Client: What are the two chains we are working with?

Consultant: The target is a KTSC domain-containing protein from Paraburkholderia, and the binder is a nanobody. Residues are numbered sequentially along each chain.

Target: METNHITLDSVESSQIGAIGHDPLTNTLAMQFKAKKDAPVYHYANVDAAMFEALKTAESVGKHFATHIKAFPQKYPCTRIPAPEVEV
Starting nanobody: QVQLVETGGGLVQAGGSLRLSCATSGFIDEDNVEGWYRQAPGKERELVASINSDGEAYYADSVKGRFTISRDNAKNTISLEMNSLKPDDTAVYYCNIILFDPDEEPNWGQGTQVTVSS

Structure prediction before any mutation:
Amino acid sequence: METNHITLDSVESSQIGAIGHDPLTNTLAMQFKAKKDAPVYHYANVDAAMFEALKTAESVGKHFATHIKAFPQKYPCTRIPAPEVEV
Amino acid sequence: QVQLVETGGGLVQAGGSLRLSCATSGFIDEDNVEGWYRQAPGKERELVASINSDGEAYYADSVKGRFTISRDNAKNTISLEMNSLKPDDTAVYYCNIILFDPDEEPNWGQGTQVTVSS
């Protein structure tokens, strides 16, 4: 299955390293603070309004946990194996 | 690192109530979301309820309306008030922070056994 590359931007969070969004596929991309070569996770059904709310939240981590992580049936998660990272 | 100790379990008849408590070594920052999990024999551990630093709570459908999670920042505790207990609620209950990264393994405590008899 083809994996869509989504540009990730760093965020200030204790558990989240970077987030991104593809508005054409409604896909949230997320990379957590982890050891080297962390994988990217894709969350489906995240529209642009939900992503903007997440990106601008006072706490990105709290918002993600409260509104997205808690609802895995609505926002299914797919693991994308770690790519070669350009950071 | 957060260390978690669960208390409050026991044997109770169906329809009864229990209050579980979780003492923590501390909450590190505002990102933390804490929750109660349970694991019945032969089943995977499942999230039952969670609460964030603002007091917003989430409940699994199986317990919604019967369980209440609460947080006491002054005592560094989270609690689970369980009402209208059913035999299906029988499990070992654990508290922990919610790890966002699915590849991470949390440190689990001993848990506290809840047994609901009919």

Everything here, structures and outcomes alike, is computed; nothing has been measured in an assay.

Client: What does the site look like?

Consultant: It mixes characters. The target offers a polar loop (S13, S14, Q15), a helix with K62, T66, H67 and K69 alongside small or greasy G61, F64, A65 and A70, and strands carrying F32, Y41 and R79. In the starting model, binder D31 in CDR1 hydrogen-bonds to the target's S13, S14 and S59. Binder D54 in CDR2 forms a salt bridge with target K62. In CDR3, binder F100 lies against F32, F64 and A65, and D103 pairs with R79. Each round changes two binder residues together.

Client: The first round pairs E56D in CDR2 with L99F in CDR3. What happens?

Consultant: Binder E56 only grazes target T66, and L99 lightly meets Q15 and K69. The predicted effect of the pair is negative, so the starting design stays the current lead. The model finds no reliable placement for the variant, so contacts cannot explain the result.

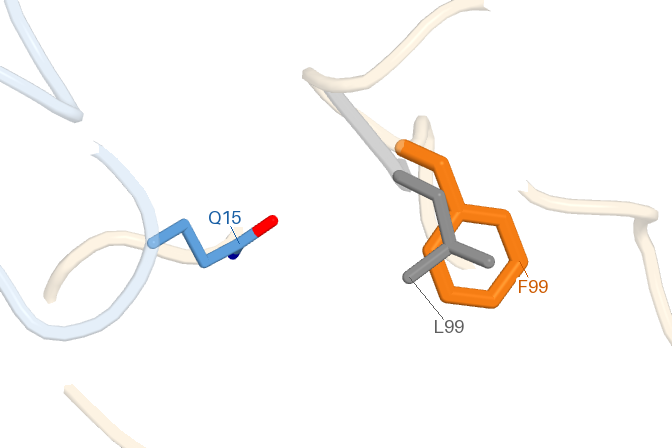
L99F in close-up, with the old side chain gray, the new one orange and target Q15 blue. Only one of the repeated predictions is pictured each time, with dashes for its possible hydrogen bonds; the text goes by what most predictions agree on, which may be fewer bonds.

Client: Next, D31E in CDR1 with L99H in CDR3?

Consultant: D31 holds the target's serines, S13, S14 and S59, and sits against G61; L99 has only its light touch on Q15 and K69. This round is predicted to strengthen binding, and both swaps carry into the current lead. E31 keeps the serine hydrogen bonds and also rests against S13, while H99 just brushes K69. The longer acid may simply reach more of the loop, though the pair doesn't show which swap matters.

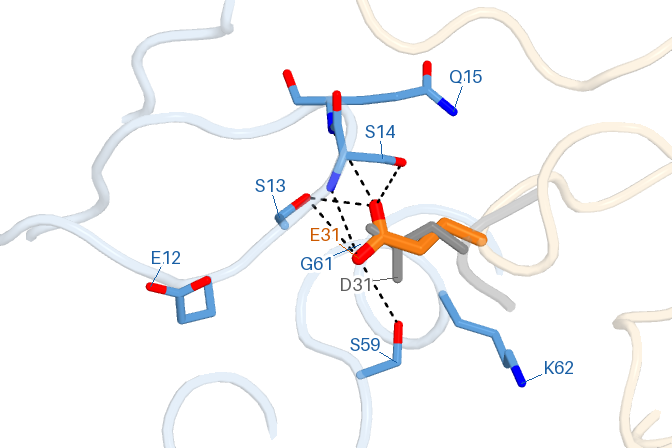
D31E in close-up, with target residues including S13, S14, Q15, S59 and G61.

Client: How about S53N and E56G, both in CDR2?

Consultant: In the current lead, S53 hydrogen-bonds to target K62 and E56 lies against T66. Predicted affinity is lower with the pair, and neither swap is kept. No trustworthy pose emerges, so the new contacts are unknown. One plausible factor is that glycine has no side chain with which to replace E56's contact.

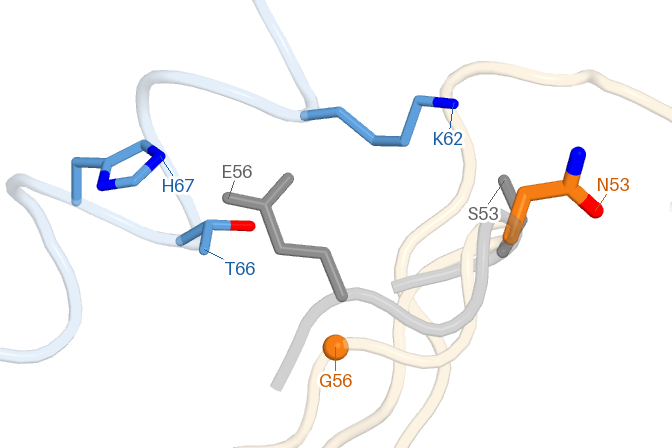
E56G and S53N in close-up, with target K62, T66 and H67.

Client: Then F100G and E104D, both in CDR3?

Consultant: F100 is the big greasy contact, lying against target Q15, I16, F32, G61, F64 and A65. E104 has no lasting contact. The pair is predicted to be strongly advantageous, and both swaps join the current lead. G100 gives up that packing, but its backbone hydrogen-bonds to Q15 and K69. Elsewhere, binder D29 gains a hydrogen bond to Q15, and E31 also meets Q15 while losing its bond to S59. Perhaps a tiny residue lets the neighboring loops settle closer to the target; the contacts alone don't prove it. D104 still touches nothing steadily.

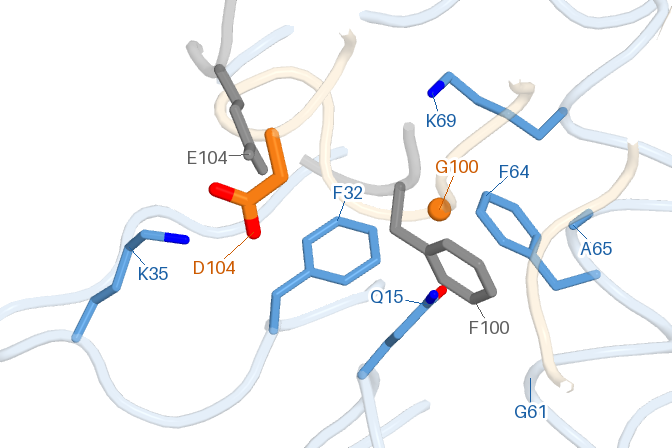
F100G and E104D in close-up, with target Q15, F32, K35, G61, F64, A65 and K69.

Client: Does I98V work alongside D104E, a return to the starting acid?

Consultant: Binder I98 rests against target K69 and A70, while D104 has no steady partner. The pair is expected to hurt binding, so I98 and D104 remain. V98 loses its steady contacts, E104 merely comes near K35, and binder E56 drops a hydrogen bond to H67. Valine's smaller side chain may cover less of the helix, but the effect can't be pinned on it alone.

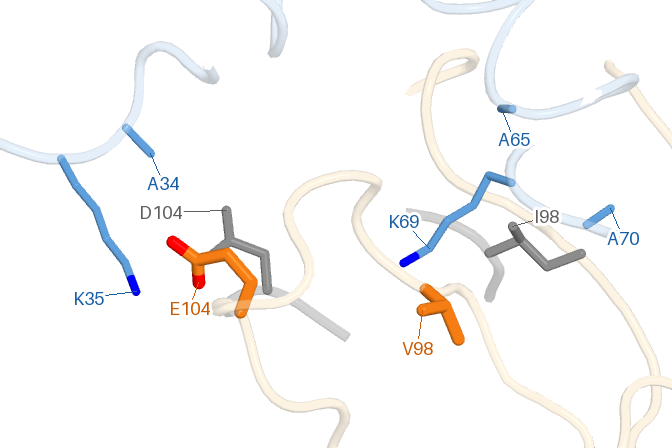
I98V and D104E in close-up, with target A34, K35, A65, K69 and A70.

Client: What about N32D in CDR1 with Y58N in CDR2?

Consultant: N32 hydrogen-bonds to target Q15, and Y58 lies against F71. Together the swaps are predicted to be tolerated, with affinity about unchanged, and the current lead stays as it is. D32 keeps the bond to Q15, as either polar side chain could. N58 trades the aromatic contact for a faint one with T66.

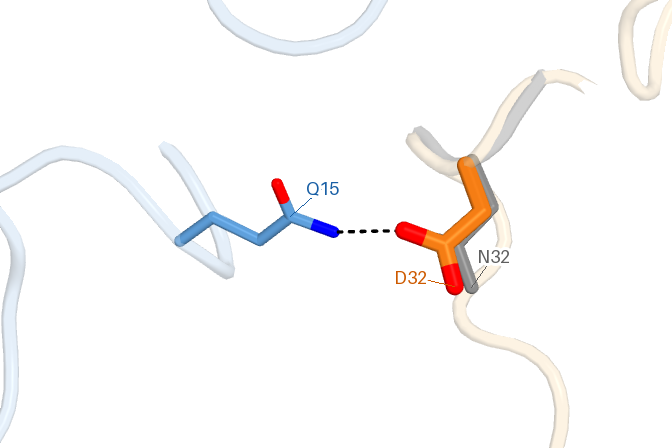
N32D in close-up, with target Q15.

Client: And D54E in CDR2 with I98V again?

Consultant: D54 sits against target K62 and forms a salt bridge with it; I98 covers K69 and A70. Predicted affinity is much lower, so neither swap is taken up. Yet E54 keeps the salt bridge, and this time V98 keeps both its neighbors. The only listed loss is E56's hydrogen bond to H67, which hardly accounts for so large a drop.

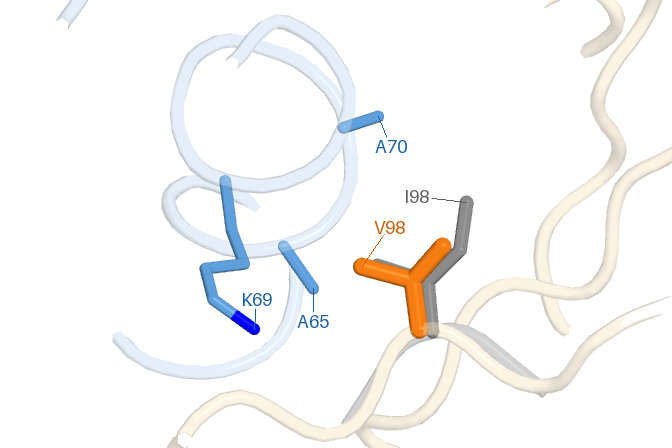
I98V in close-up, with target A65, K69 and A70.

Client: Now D29F in CDR1 with G100L in CDR3?

Consultant: D29 hydrogen-bonds to target S14 and Q15, and G100 bonds through its backbone to Q15 and K69. The round is predicted to be severely damaging, and the current lead keeps D29 and G100. F29 finds no steady contact. L100 fills the greasy patch around F32, F64 and A65 but loses both backbone bonds. A greasy ring cannot replace an acid's hydrogen bonds, which may be part of the cost.

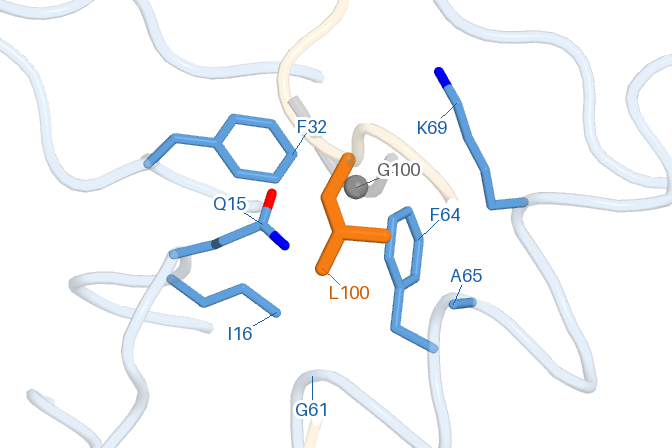
G100L in close-up, with target Q15, I16, F32, G61, F64, A65 and K69.

Client: Does G100L do differently when paired with N32D?

Consultant: The old contacts are N32's hydrogen bond to target Q15 and G100's backbone bonds to Q15 and K69. The pair is predicted to weaken binding, so it is set aside. D32 holds on to Q15, and L100 gains the greasy packing plus a backbone bond to K69, but E31 no longer rests against Q15 and E56 loses H67. Leucine's bulk may disturb the neighboring contacts.

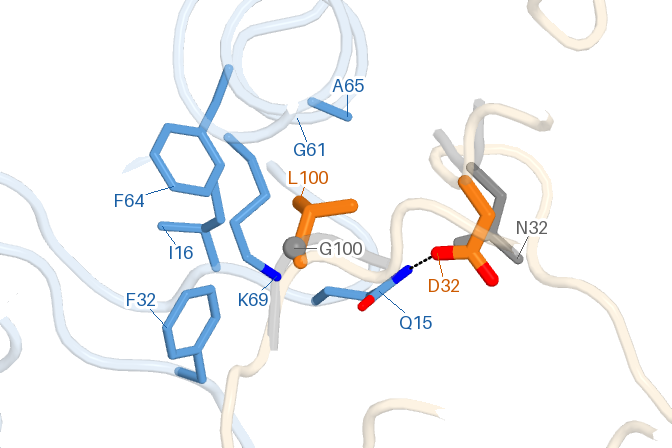
G100L and N32D in close-up, with target Q15, I16, F32, G61, F64, A65 and K69.

Client: Next, G100I with D103Y, both in CDR3?

Consultant: G100 has its backbone bonds to target Q15 and K69, and D103 only skims Y41. A large negative effect is predicted, and the current lead is unchanged. I100 packs against F32, F64 and A65, while Y103 still only skims Y41. Binder H99 loses its contacts with Q15, and E31 its packing there. Again, bulk at 100 may come at the neighbors' expense.

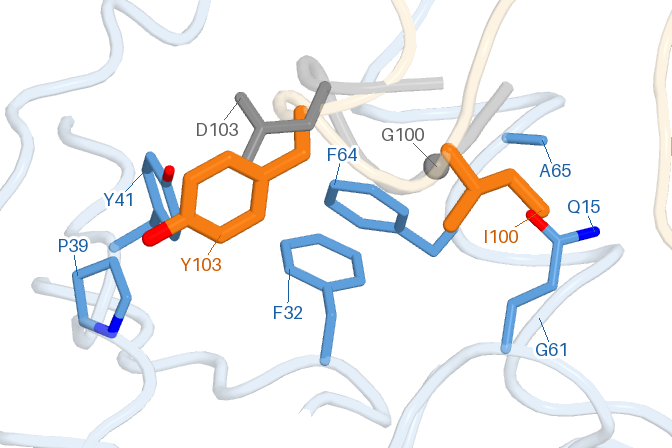
G100I and D103Y in close-up, with target Q15, F32, P39, Y41, G61, F64 and A65.

Client: How does E56M in CDR2 fare with D101T in CDR3?

Consultant: E56 hydrogen-bonds to target H67, and D101 rests against F32. Binding is predicted to weaken greatly, so both old residues stay. M56 has no steady contact, T101 still rests against F32, and H99 lets go of Q15. Methionine's greasy side chain cannot supply the hydrogen bond to H67, a likely part of the loss.

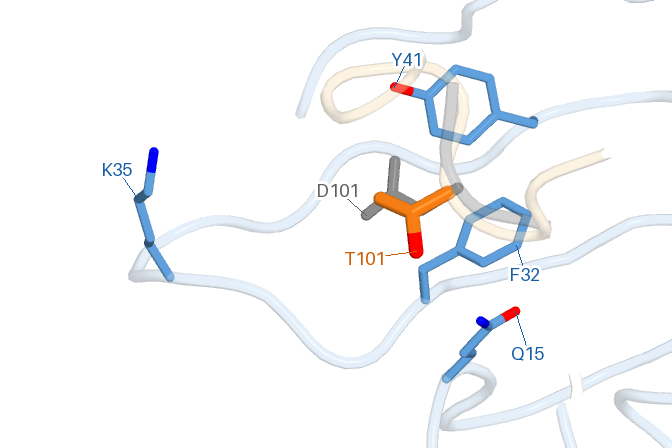
D101T in close-up, with target Q15, F32, K35 and Y41.

Client: And I98L with D103S, again in CDR3?

Consultant: I98 covers target K69 and A70; D103 makes only its slight contact with Y41. The swaps are expected to hurt badly, and neither is adopted. L98 keeps A70 but not K69, while S103 gains a hydrogen bond to K35. Elsewhere, N52 loses T66 and E56 loses H67. Even a similar-sized greasy residue at 98 covers less here, though D103S may share the blame.

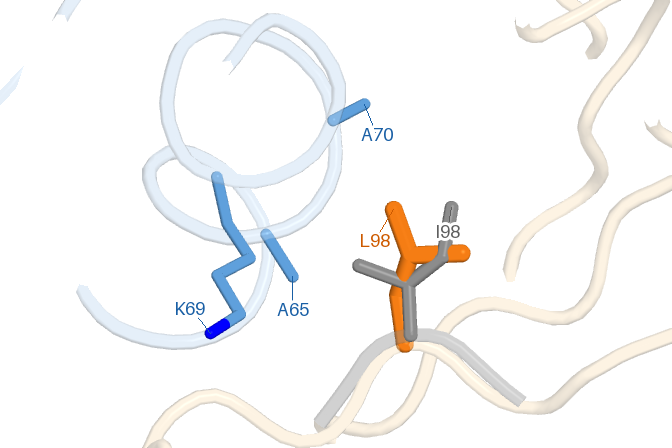
I98L in close-up, with target A65, K69 and A70.

Client: What do H99K and D101F do in CDR3?

Consultant: H99 hydrogen-bonds to target Q15 and, through its backbone, to K69; D101 sits against F32. The predicted effect is strongly negative, leaving the current lead in place. K99 only grazes Q15 and K69, whereas F101 rests against Q15 and F32. Binder E105 also loses its salt bridge with K69. A positive charge near the target's own lysine is a likely drawback.

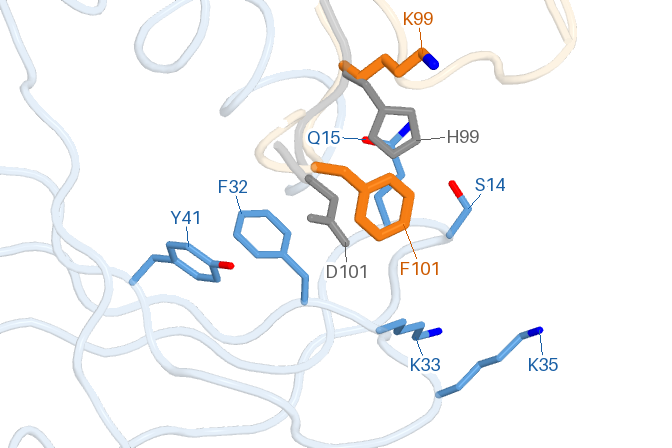
D101F and H99K in close-up, with target S14, Q15, F32, K33, K35 and Y41.

Client: Then E31L in CDR1 with I98T in CDR3?

Consultant: E31 hydrogen-bonds to target S13 and S14 and lies against Q15, G61 and K62; I98 covers K69 and A70. Predicted affinity is far lower, and both swaps are dropped. L31 turns to Q15, I16, F32 and G61, T98 keeps only K69, and binder D29 and N32 lose their bonds to Q15. Leucine cannot make the acid's hydrogen bonds to the polar loop, which plausibly contributes.

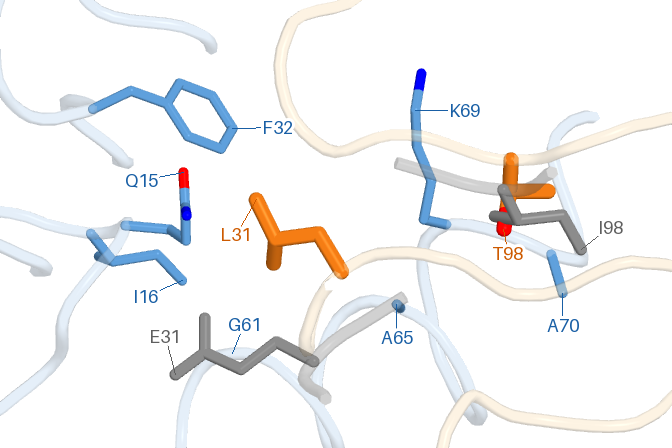
E31L and I98T in close-up, with target Q15, I16, F32, G61, A65, K69 and A70.

Client: What of N32D with D103E?

Consultant: N32 hydrogen-bonds to target Q15, and D103 barely reaches Y41. This pair is predicted to be advantageous, and both swaps enter the current lead. D32 keeps its bond to Q15, E103 forms a salt bridge with R79, and I98 also gains contact with A65. The longer acid probably reaches the arginine better, though N32D could contribute too.

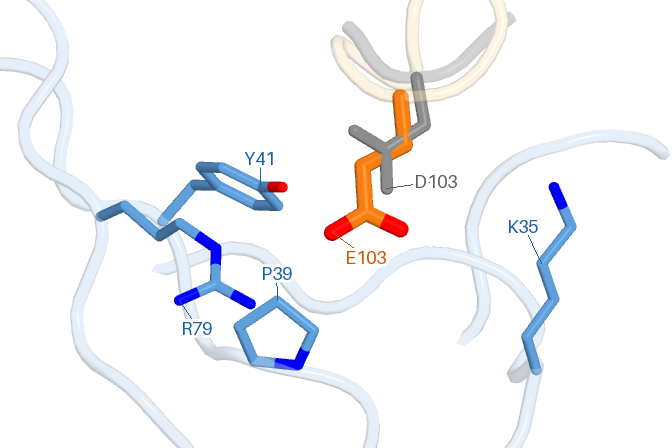
D103E in close-up, with target K35, P39, Y41 and R79.

Client: And E31H in CDR1 with D54W in CDR2?

Consultant: E31 holds target S13 and S14 and lies against K62, while D54 forms a salt bridge with K62. The round is predicted to be highly damaging, so E31 and D54 stay. The variant has no dependable pose, leaving its contacts unknown. Removing two acids beside a lysine is a reasonable suspect.

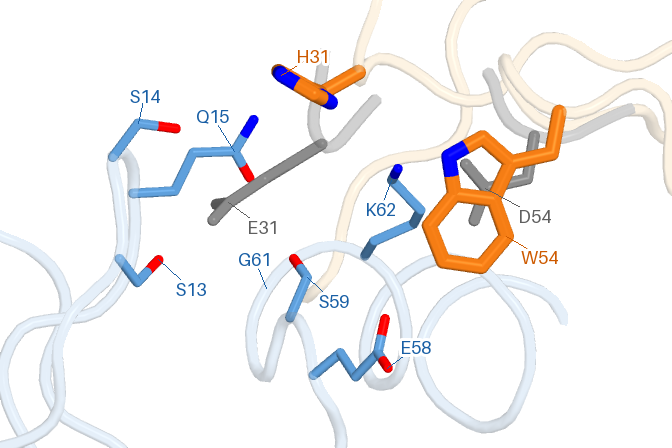
E31H and D54W in close-up, with the variant laid onto the earlier design's pose and target S13, S14, Q15, E58, S59, G61 and K62 drawn.

Client: Which design comes out on top?

Consultant: The one carrying D31E, N32D, L99H, F100G, D103E and E104D, with predicted affinity far higher than the start's.

Best design: QVQLVETGGGLVQAGGSLRLSCATSGFIDEEDVEGWYRQAPGKERELVASINSDGEAYYADSVKGRFTISRDNAKNTISLEMNSLKPDDTAVYYCNIIHGDPEDEPNWGQGTQVTVSS

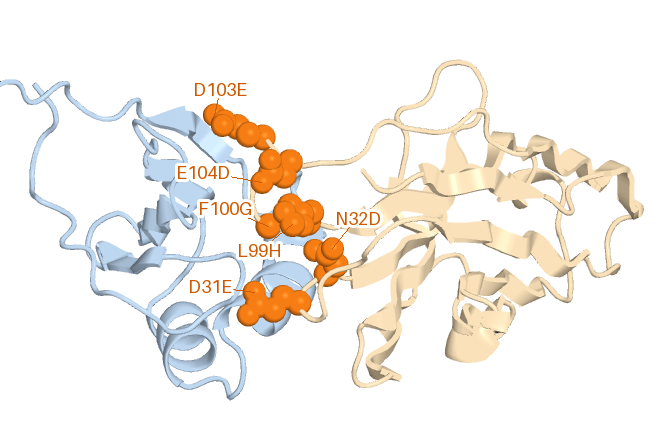
The whole final complex, with the target pale blue, the binder pale orange and the side chains that differ from the start as orange spheres.

Client: So what does this target want from a binder?

Consultant: The predictions favor acids facing its basic residues. In the final model, binder E30 and D54 pair with target K62, E103 with R79, D104 with K35 and E105 with K69. Keep D54 itself: even glutamate there sits in a much weaker pair, despite holding its salt bridge.

For the polar loop, they favor hydrogen-bonding side chains: D29, E31, D32 and H99. Leucine or histidine at 31, phenylalanine at 29, and phenylalanine or lysine at 99 all appear in losing pairs. Position 32 looks more forgiving, since asparagine and aspartate both bond to Q15.

Along the helix, keep E56 for H67 and isoleucine at 98 for A65, K69 and A70; valine, leucine and threonine at 98 all come in losing pairs. At 100, favor glycine. Phenylalanine, leucine and isoleucine cover more greasy surface there, yet every comparison goes glycine's way. D101, resting against F32, is also best left alone.

The lesson is to avoid judging a swap by how much surface it covers. And because swaps always come in pairs, each single-position preference remains an inference.